Editing a Minibinder for the Adaptor Protein ClpS, Trial by Trial

The target was ClpS, the adaptor of the ATP-dependent Clp protease, from the Bacteroidota/Chlorobiota group.

Target sequence: MSEDEPKPDSTQVAEPLVDEEVDTGTSTRFQARVILYNDDFHSFDEVIGQLIKALNCSTQRAVYLTMKAHSEGKAEVFKGTYARCIRVSSILEEIALRTEIVY

Starting binder, 69 residues: DEEEEEDEEAYLEFLDAAEAALDGEVDEEELASIARRLSRRVRRYVRRFIRYASPRLRRIIQRILRLAA

The predicted pose of the binder on its target:
């Protein structure tokens, strides 16, 4: 008498697996981006400082991104998960910089 | 888009090499060779960066840009 039913005892599997392994939002390798728009109300130094704060990037990169947004009207400053983009955008907007999150 | 990625890479590559030159890891002839390949737009970005650089880094960048001219 084999108890080897192919029934995966789904009742037990459904509960713990769903809660522990639900990889919503990260399983897609989401690549959202933060765009910084040109701004005539802030000095370059203010924008550079806020970019370093938001991105934890080198001064070299912050200067580059600031100049790019100024000369081209906008620059992509960050790419990552949506949650990380929200955090970056929030920090940039602390001083009223204009940002957009795009997919 | 390829042009923009190339410009950022060239800008960062040059500045990294300039910092390495301060440590003696890159000689100035090598740094000047890198500088000669920079586009006019990238050189403008590098010149803007100078005001945010340490005095030692600023001096080596200015010297190299003059040699590469």
């Amino acid at each position: 008498m084999s108890e080897d039913e192919p029934k995966p005892d789904s009742t037990q599997v459904a509960e713990p697996l769903v809660d522990e392994e639900v990889d919503t939002g990260t399983s897609t390798r989401f690549q959202a981006r933060v765009i910084l728009y040109n701004d005539d109300f802030h000095s370059f130094d203010e924008v550079i400082g806020q970019l370093i704060k938001a991105l934890n990037c080198s001064t070299q990169r912050a200067v580059y991104l600031t100049m790019k947004a100024h000369s081209e009207g906008k620059a992509e400053v960050f790419k990552g998960t949506y949650a990380r983009c929200i955090r970056v955008s929030s920090i940039l907007e602390e001083i009223a910089l204009r940002t957009e999150i795009v997919y | 888009d390829e042009e923009e990625e190339e410009d950022e890479e060239a800008y960062l590559e040059f500045l990294d090499a300039a910092e390495a030159a301060l440590d003696g890891e890159v000689d100035e002839e090598e740094l000047a060779s890198i500088a000669r390949r920079l586009s006019r737009r990238v050189r403008r970005y590098v010149r803007r960066f100078i005001r945010y650089a340490s005095p030692r880094l600023r001096r080596i960048i200015q010297r190299i840009l003059r040699l590469a001219a």

The structures, and the direction of every change in binding, came from computation; none of it was confirmed by measurement.

The first trial made two edits to the starting design, Tyr45 to Trp and Arg48 to Leu, both on the binder's third helix. The pair was strongly disfavored by the calculation. In the starting design, Tyr45 lay against the target's Tyr64 and Met67 and hydrogen-bonded to its Ser71, while Arg48 rested on the target's Phe44 and Met67. The variant gave no reliable placement, so its new contacts are unknown. One likely problem is that Trp is bulkier than Tyr and lacks its hydroxyl, but the trial could not separate the two edits. The starting design remained the current lead.

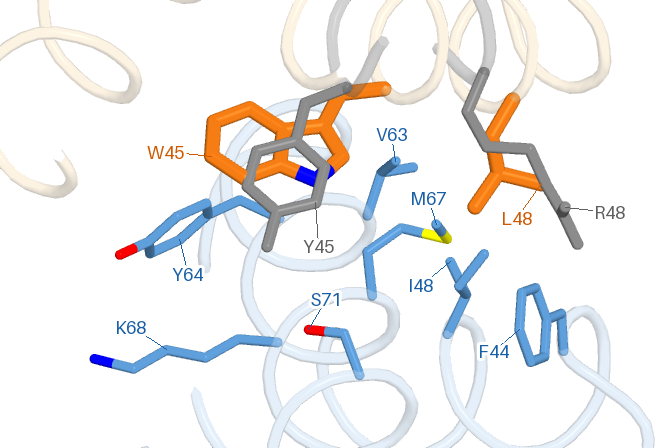
Close-up of Tyr45 to Trp and Arg48 to Leu, old side chains gray and new ones orange, with target residues including Tyr64, Met67 and Ser71 in blue. These views use one predicted model apiece and draw its polar contacts as dashes; the text goes by what most predictions agree on, which may be fewer bonds.

The second trial changed one residue, Phe49 to Leu, also on helix 3. The predicted effect was negative, though not among the largest. Phe49 had packed against the target's Thr59, Gln60 and Val63. Leu is also greasy, but it is smaller and has no aromatic ring, which probably left this patch less well covered. The variant's own pose was too uncertain to check that. Phe49 stayed.

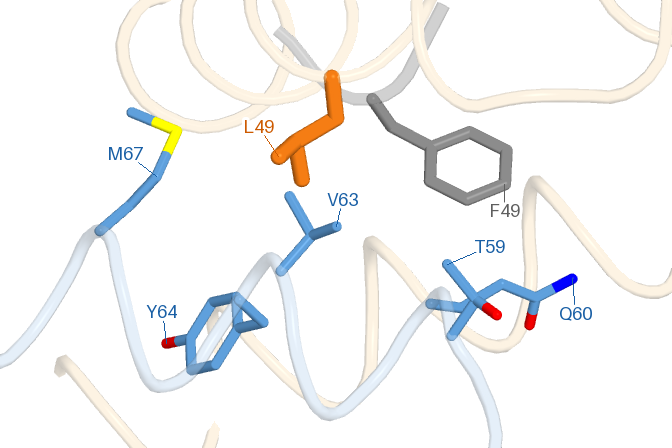
Close-up of Phe49 to Leu, laid onto the earlier design's pose, with the target's Thr59, Gln60 and Val63 among the residues drawn.

The third trial combined Leu15 to Glu, on the binder's first helix, with Arg48 to Gly on the third. It scored below the current lead by a clear margin. Leu15 had been packing on the target's Gln60, and Arg48 on Phe44 and Met67. Glu put a charge where a greasy side chain had been, and Gly removed a side chain altogether, so either could plausibly have cost contact. With both changed at once and no dependable pose, the blame could not be assigned. The lead was unchanged.

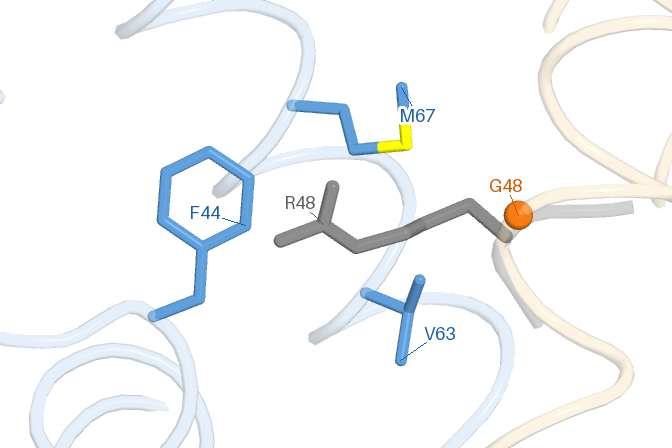
Close-up of Arg48 to Gly, laid onto the earlier design's pose, with the target's Phe44, Val63 and Met67.

The fourth trial edited Glu19 to Ser, near the end of helix 1. This edit was favored by the calculation, and Ser19 was carried forward into a new lead. Glu19 had made a hydrogen bond to the target's Gln60; the shorter Ser made no lasting contact with the target. The contacts therefore do not explain the gain. They suggest only that this hydrogen bond was dispensable in the model.

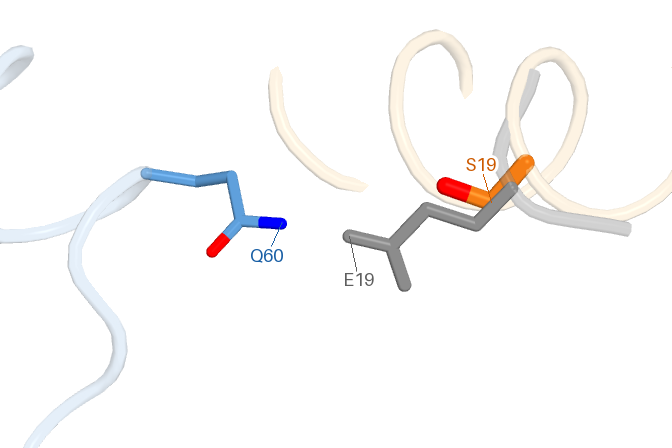
Close-up of Glu19 to Ser, with the target's Gln60.

The fifth trial took that lead and changed Tyr52 to Met, toward the far end of helix 3. The predicted effect was negative, and large. Tyr52 had packed on the target's Ile48 and Val63 and hydrogen-bonded to its Asp45. Met is greasy and flexible, but it has neither an aromatic ring nor a hydroxyl, so it could not have replaced everything Tyr offered. The model found no trustworthy position for the variant, and Tyr52 was kept.

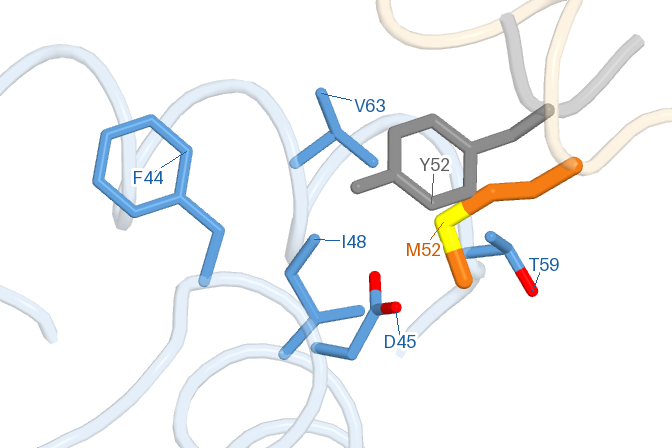
Close-up of Tyr52 to Met, with target residues including Asp45, Ile48 and Val63.

The sixth trial paired Glu4 to Asp, at the start of helix 1, with Ala69 to Gln, at the binder's last residue. Together they scored above the current lead, and both were carried forward. Asp4 kept the salt bridge that Glu4 had made with the target's Lys68, and it also stayed near the target's Glu72, a like charge. Position 69 had no steady contact with the target before or after. Since the listed contacts were the same, they do not account for the improvement, and the trial does not show which edit mattered.

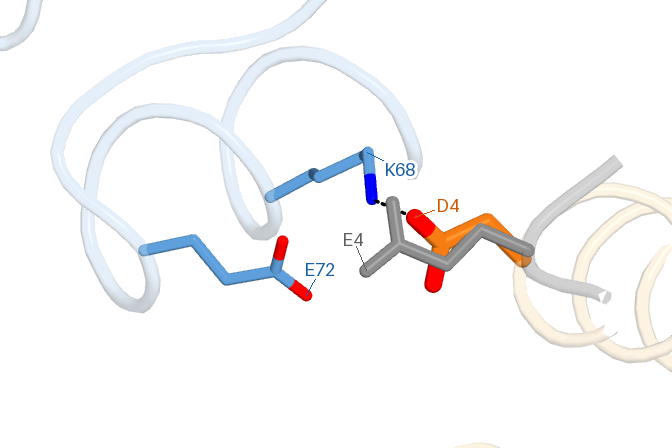
Close-up of Glu4 to Asp, with the target's Lys68 and Glu72.

The seventh trial changed Tyr11 to Phe, in the middle of helix 1. The calculation disfavored it heavily. Tyr11 had packed against the target's Gln60 and Tyr64, and its side chain had hydrogen-bonded to the backbone of Gln60. Phe keeps the ring and loses only the hydroxyl, so the likeliest reason is the loss of that hydrogen bond. The variant's pose was not clear enough to confirm it. Tyr11 stayed in the lead.

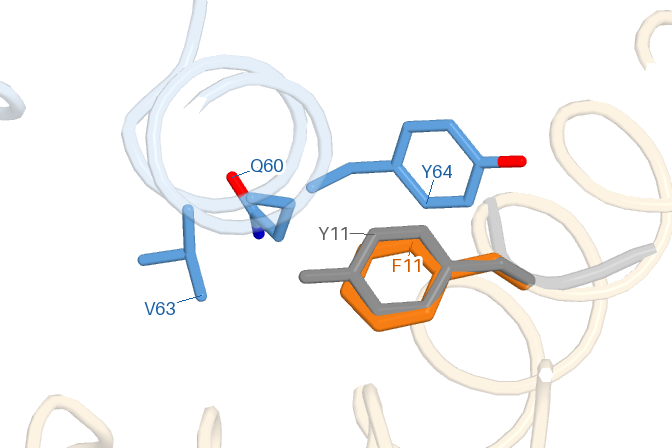
Close-up of Tyr11 to Phe, laid onto the earlier design's pose, with the target's Gln60, Val63 and Tyr64.

The eighth trial repeated Tyr11 to Phe and added Leu12 to Ile beside it. Again the result fell far below the lead. Leu12 had packed on the target's Gln60, and Ile is a greasy residue of the same size but a different shape. Because Phe11 alone had already been heavily disfavored, this trial says little about Ile12. No firm pose emerged, and neither edit was kept.

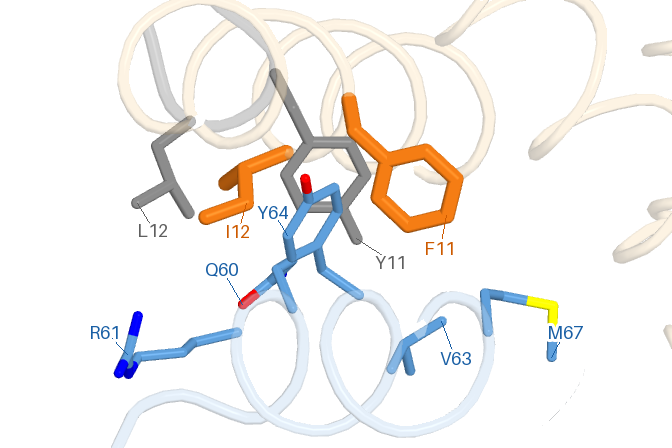
Close-up of Tyr11 to Phe and Leu12 to Ile, with target residues including Gln60, Arg61 and Tyr64.

The ninth trial joined Arg41 to Trp with Arg48 to Leu, both on helix 3. The predicted effect was strongly negative. This time the variant's contacts could be read. Arg41 had formed a salt bridge with the target's Glu72, despite sitting near the like-charged Lys68; Trp41 touched nothing steadily. Leu48 still packed on the target's Met67 but no longer on Phe44, and the binder's Tyr45 lost its contact with Lys68. An uncharged Trp cannot form a salt bridge, which may be part of the cost, though the edits were not separated. Both arginines stayed.

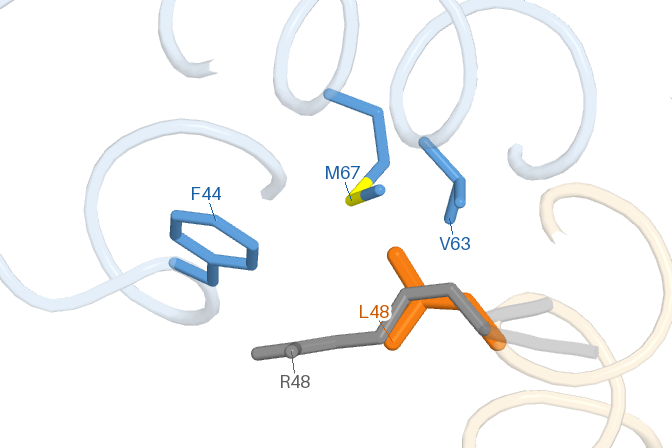
Close-up of Arg48 to Leu, with the target's Phe44, Val63 and Met67.

The tenth trial tested Tyr45 to Met alone. It landed far below the current lead. Met45 still packed on the target's Tyr64 and Met67, but the contact with Lys68 and the hydrogen bond to Ser71 were gone. Elsewhere, the binder's Tyr11 gained a contact with Met67, while a hydrogen bond from the backbone of the binder's Glu8 to the target's Tyr64 disappeared. Met has no hydroxyl, and greasy contact alone apparently did not make up for that. Tyr45 was retained.

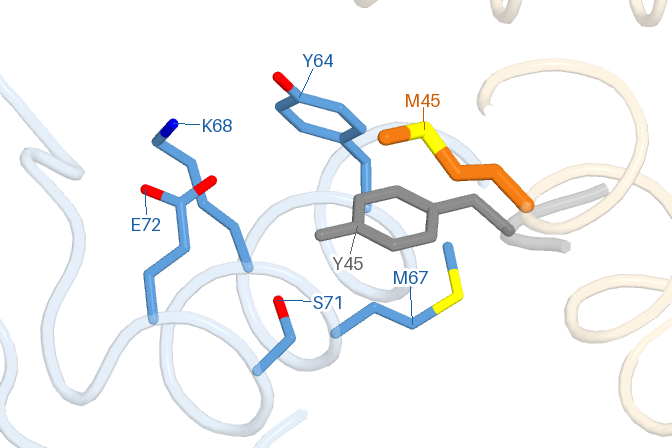
Close-up of Tyr45 to Met, with the target's Tyr64, Met67, Lys68, Ser71 and Glu72.

The eleventh trial changed two tyrosines on helix 3, Tyr45 to Trp and Tyr52 to Phe. The pair was disfavored by a wide margin. Both replacements are aromatic, but neither carries the tyrosine hydroxyl. In the lead, Tyr45 had hydrogen-bonded to the target's Ser71 and Tyr52 to its Asp45, so losing those polar links is a reasonable suspicion. The variant had no dependable pose, and the share of each edit is unknown. The lead held.

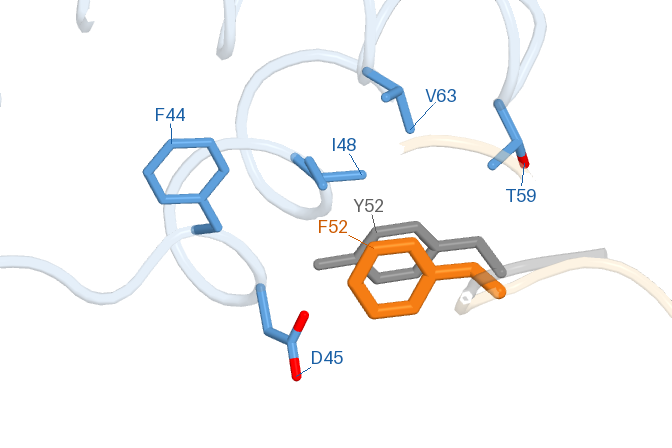
Close-up of Tyr52 to Phe, laid onto the earlier design's pose, with target residues including Asp45, Ile48 and Val63.

The twelfth trial put Leu12 to Pro on helix 1 together with Tyr52 to Leu on helix 3. The calculation came out heavily against the combination. Pro commonly disrupts a helix when placed within one, and Leu52 lacks the ring and hydroxyl that had met the target's Ile48, Val63 and Asp45. Either change could have done the damage, and no convincing pose was available to tell them apart. Neither went forward.

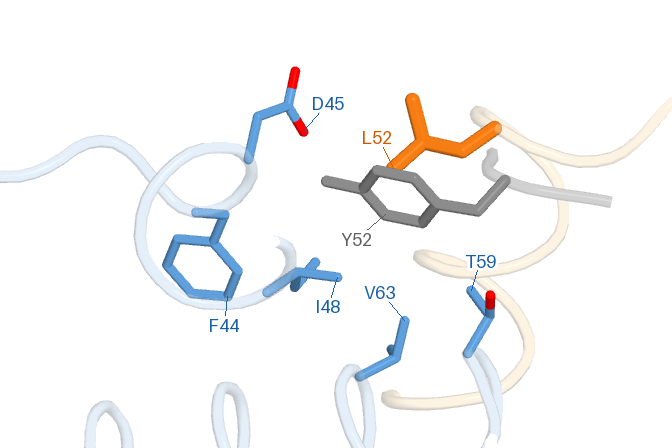
Close-up of Tyr52 to Leu, laid onto the earlier design's pose, with target residues including Asp45, Ile48 and Val63.

The thirteenth trial combined Tyr11 to Leu with Arg41 to Asn. It scored far below the lead. Leu11 could not make the side-chain hydrogen bond that Tyr11 had made to the backbone of the target's Gln60, and uncharged Asn41 could not keep the salt bridge with the target's Glu72. Those losses probably contributed, in proportions the trial leaves open, and the variant's pose was unresolved. Tyr11 and Arg41 remained.

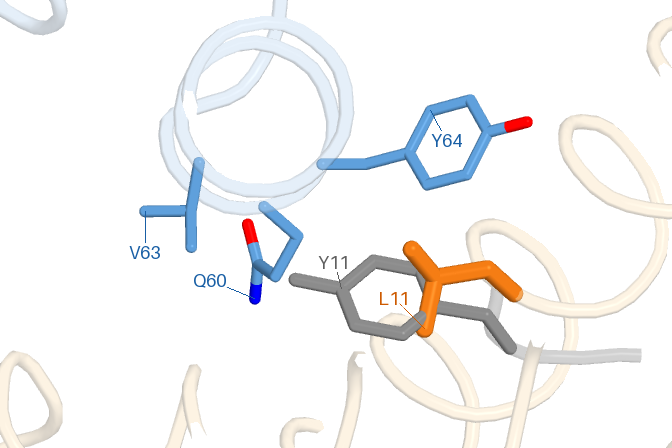
Close-up of Tyr11 to Leu, with the target's Gln60, Val63 and Tyr64.

The fourteenth trial edited Glu8 to Phe and Tyr11 to Val, which are neighbors on one helix. The predicted effect was negative and large. Glu8 had made a salt bridge with the target's Arg61 and had also packed on Tyr64. Phe8 carries no charge to offer Arg61, and Val11 is small, with no ring or hydroxyl. Both are plausible costs, but they came together and without a clear pose. The lead kept Glu8 and Tyr11.

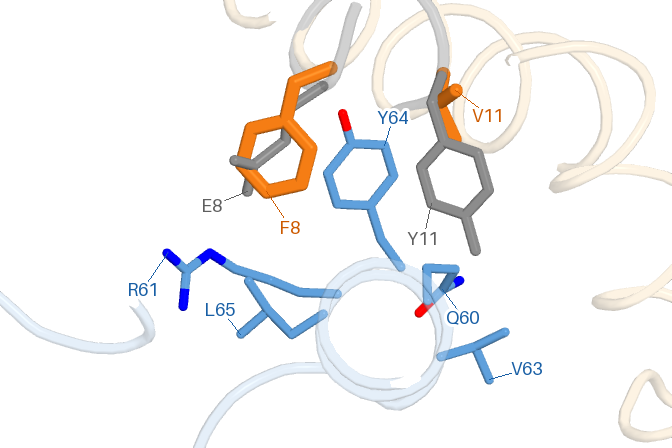
Close-up of Glu8 to Phe and Tyr11 to Val, laid onto the earlier design's pose, with target residues including Gln60, Arg61 and Tyr64.

The fifteenth trial changed adjacent residues on helix 3, Arg48 to Gly and Phe49 to Tyr. The calculation favored the pair, and both edits entered a new lead. Gly48 kept only a faint contact with the target's Met67, while Tyr49 still packed on Thr59, Gln60 and Val63, as Phe49 had. Two contacts appeared elsewhere: the binder's Glu5 formed a salt bridge with the target's Lys79, and its Tyr45 added a hydrogen bond to Glu72. These may have helped, but the separate effects of Gly48 and Tyr49 are unknown.

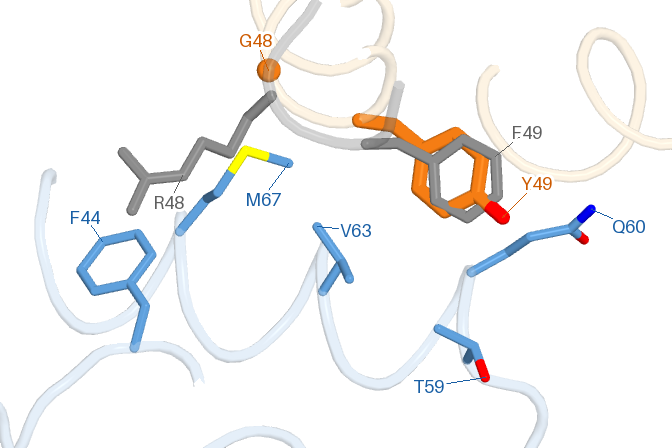
Close-up of Arg48 to Gly and Phe49 to Tyr, with the target's Phe44, Thr59, Gln60, Val63 and Met67.

The sixteenth trial made one small edit, Ile34 to Val, on the binder's second helix. It was strongly disfavored. Ile34 had no steady contact with the target, so the interface offers no explanation. Val is slightly smaller than Ile, and the loss may concern the binder's own packing, though that is a guess. The variant's pose was unclear, and Ile34 stayed.

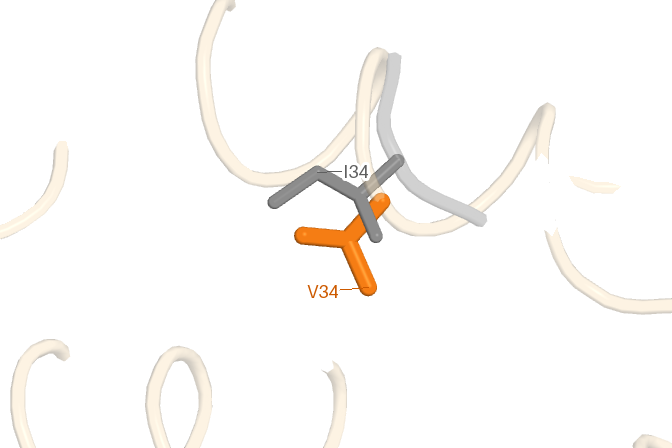
Close-up of Ile34 to Val, laid onto the earlier design's pose, with no target residue near enough to be drawn.

The seventeenth trial changed Val26 to Ala, in a loop, and Ser33 to Arg, on helix 2. The predicted effect was essentially nil. Neither position had steady contact with the target before or after, which fits a neutral result. The lead was left as it was.

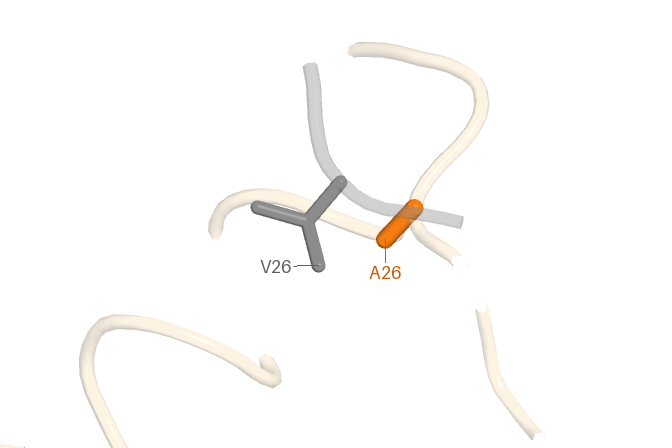
Close-up of Val26 to Ala, with no target residue near enough to be drawn.

The eighteenth trial paired Leu15 to His on helix 1 with Tyr45 to Ile on helix 3. It fell far below the current lead. Tyr45 was by then packing on the target's Tyr64, Met67 and Lys68 and hydrogen-bonding to Ser71 and Glu72. Ile has no polar group to make those hydrogen bonds, a likely cost. Replacing Leu15, which packed on Gln60, may have added to it. No dependable pose was obtained, and neither edit was adopted.

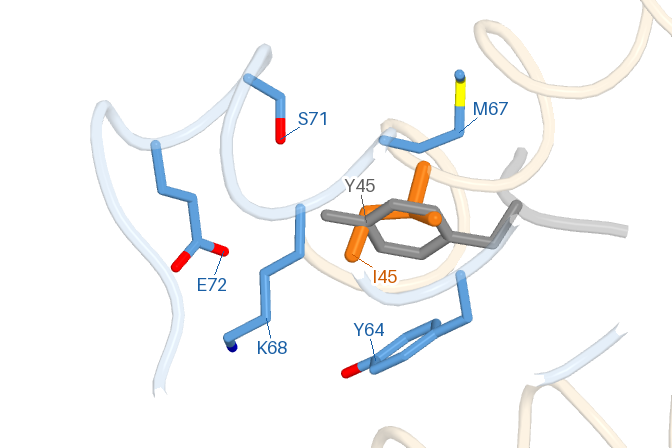
Close-up of Tyr45 to Ile, with the target's Tyr64, Met67, Lys68, Ser71 and Glu72.

The overall best was therefore the lead from the fifteenth trial, carrying Asp4, Ser19, Gly48, Tyr49 and Gln69. It was predicted to bind far better than the starting design.

Final binder: DEEDEEDEEAYLEFLDAASAALDGEVDEEELASIARRLSRRVRRYVRGYIRYASPRLRRIIQRILRLAQ

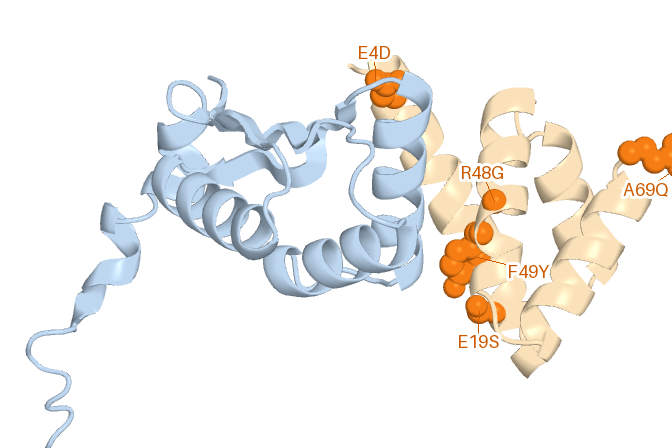
The whole final complex, target pale blue and binder pale orange, with the side chains that differ from the start as orange spheres.

What, then, does this target want from a binder? The predictions favor tyrosines at binder positions 11 and 45, where a ring meets the target's Tyr64 and a hydroxyl can hydrogen-bond. Phe11 and Met45 each failed alone, so greasy bulk is not enough at either place. Position 52 also favors Tyr over Met, against the target's Ile48 and Val63. Phe52 was tried only alongside Trp45, and the final pose no longer showed the hydrogen bond to Asp45, so the value of that hydroxyl is less certain.

Position 49 appears to need an aromatic residue against Thr59, Gln60 and Val63: Leu was disfavored, while Tyr was favored in company with Gly48. Gly48 itself was disfavored alongside Glu15, so its merit remains open. Leu12 and Leu15 cover Gln60 in the final pose, and keeping them greasy is sensible, although their replacements were never tested alone.

Charge should complement the target: acids at positions 4, 5 and 8 face Lys68, Lys79 and Arg61, and Arg41 faces Glu72. The predictions advise against giving up Glu8 or Arg41 casually, with the caution that each was changed only in combination. Finally, distance from the target does not make a position free to change. Val26 and Ser33 tolerated their joint edit, but Ile34 did not tolerate even a slight trim.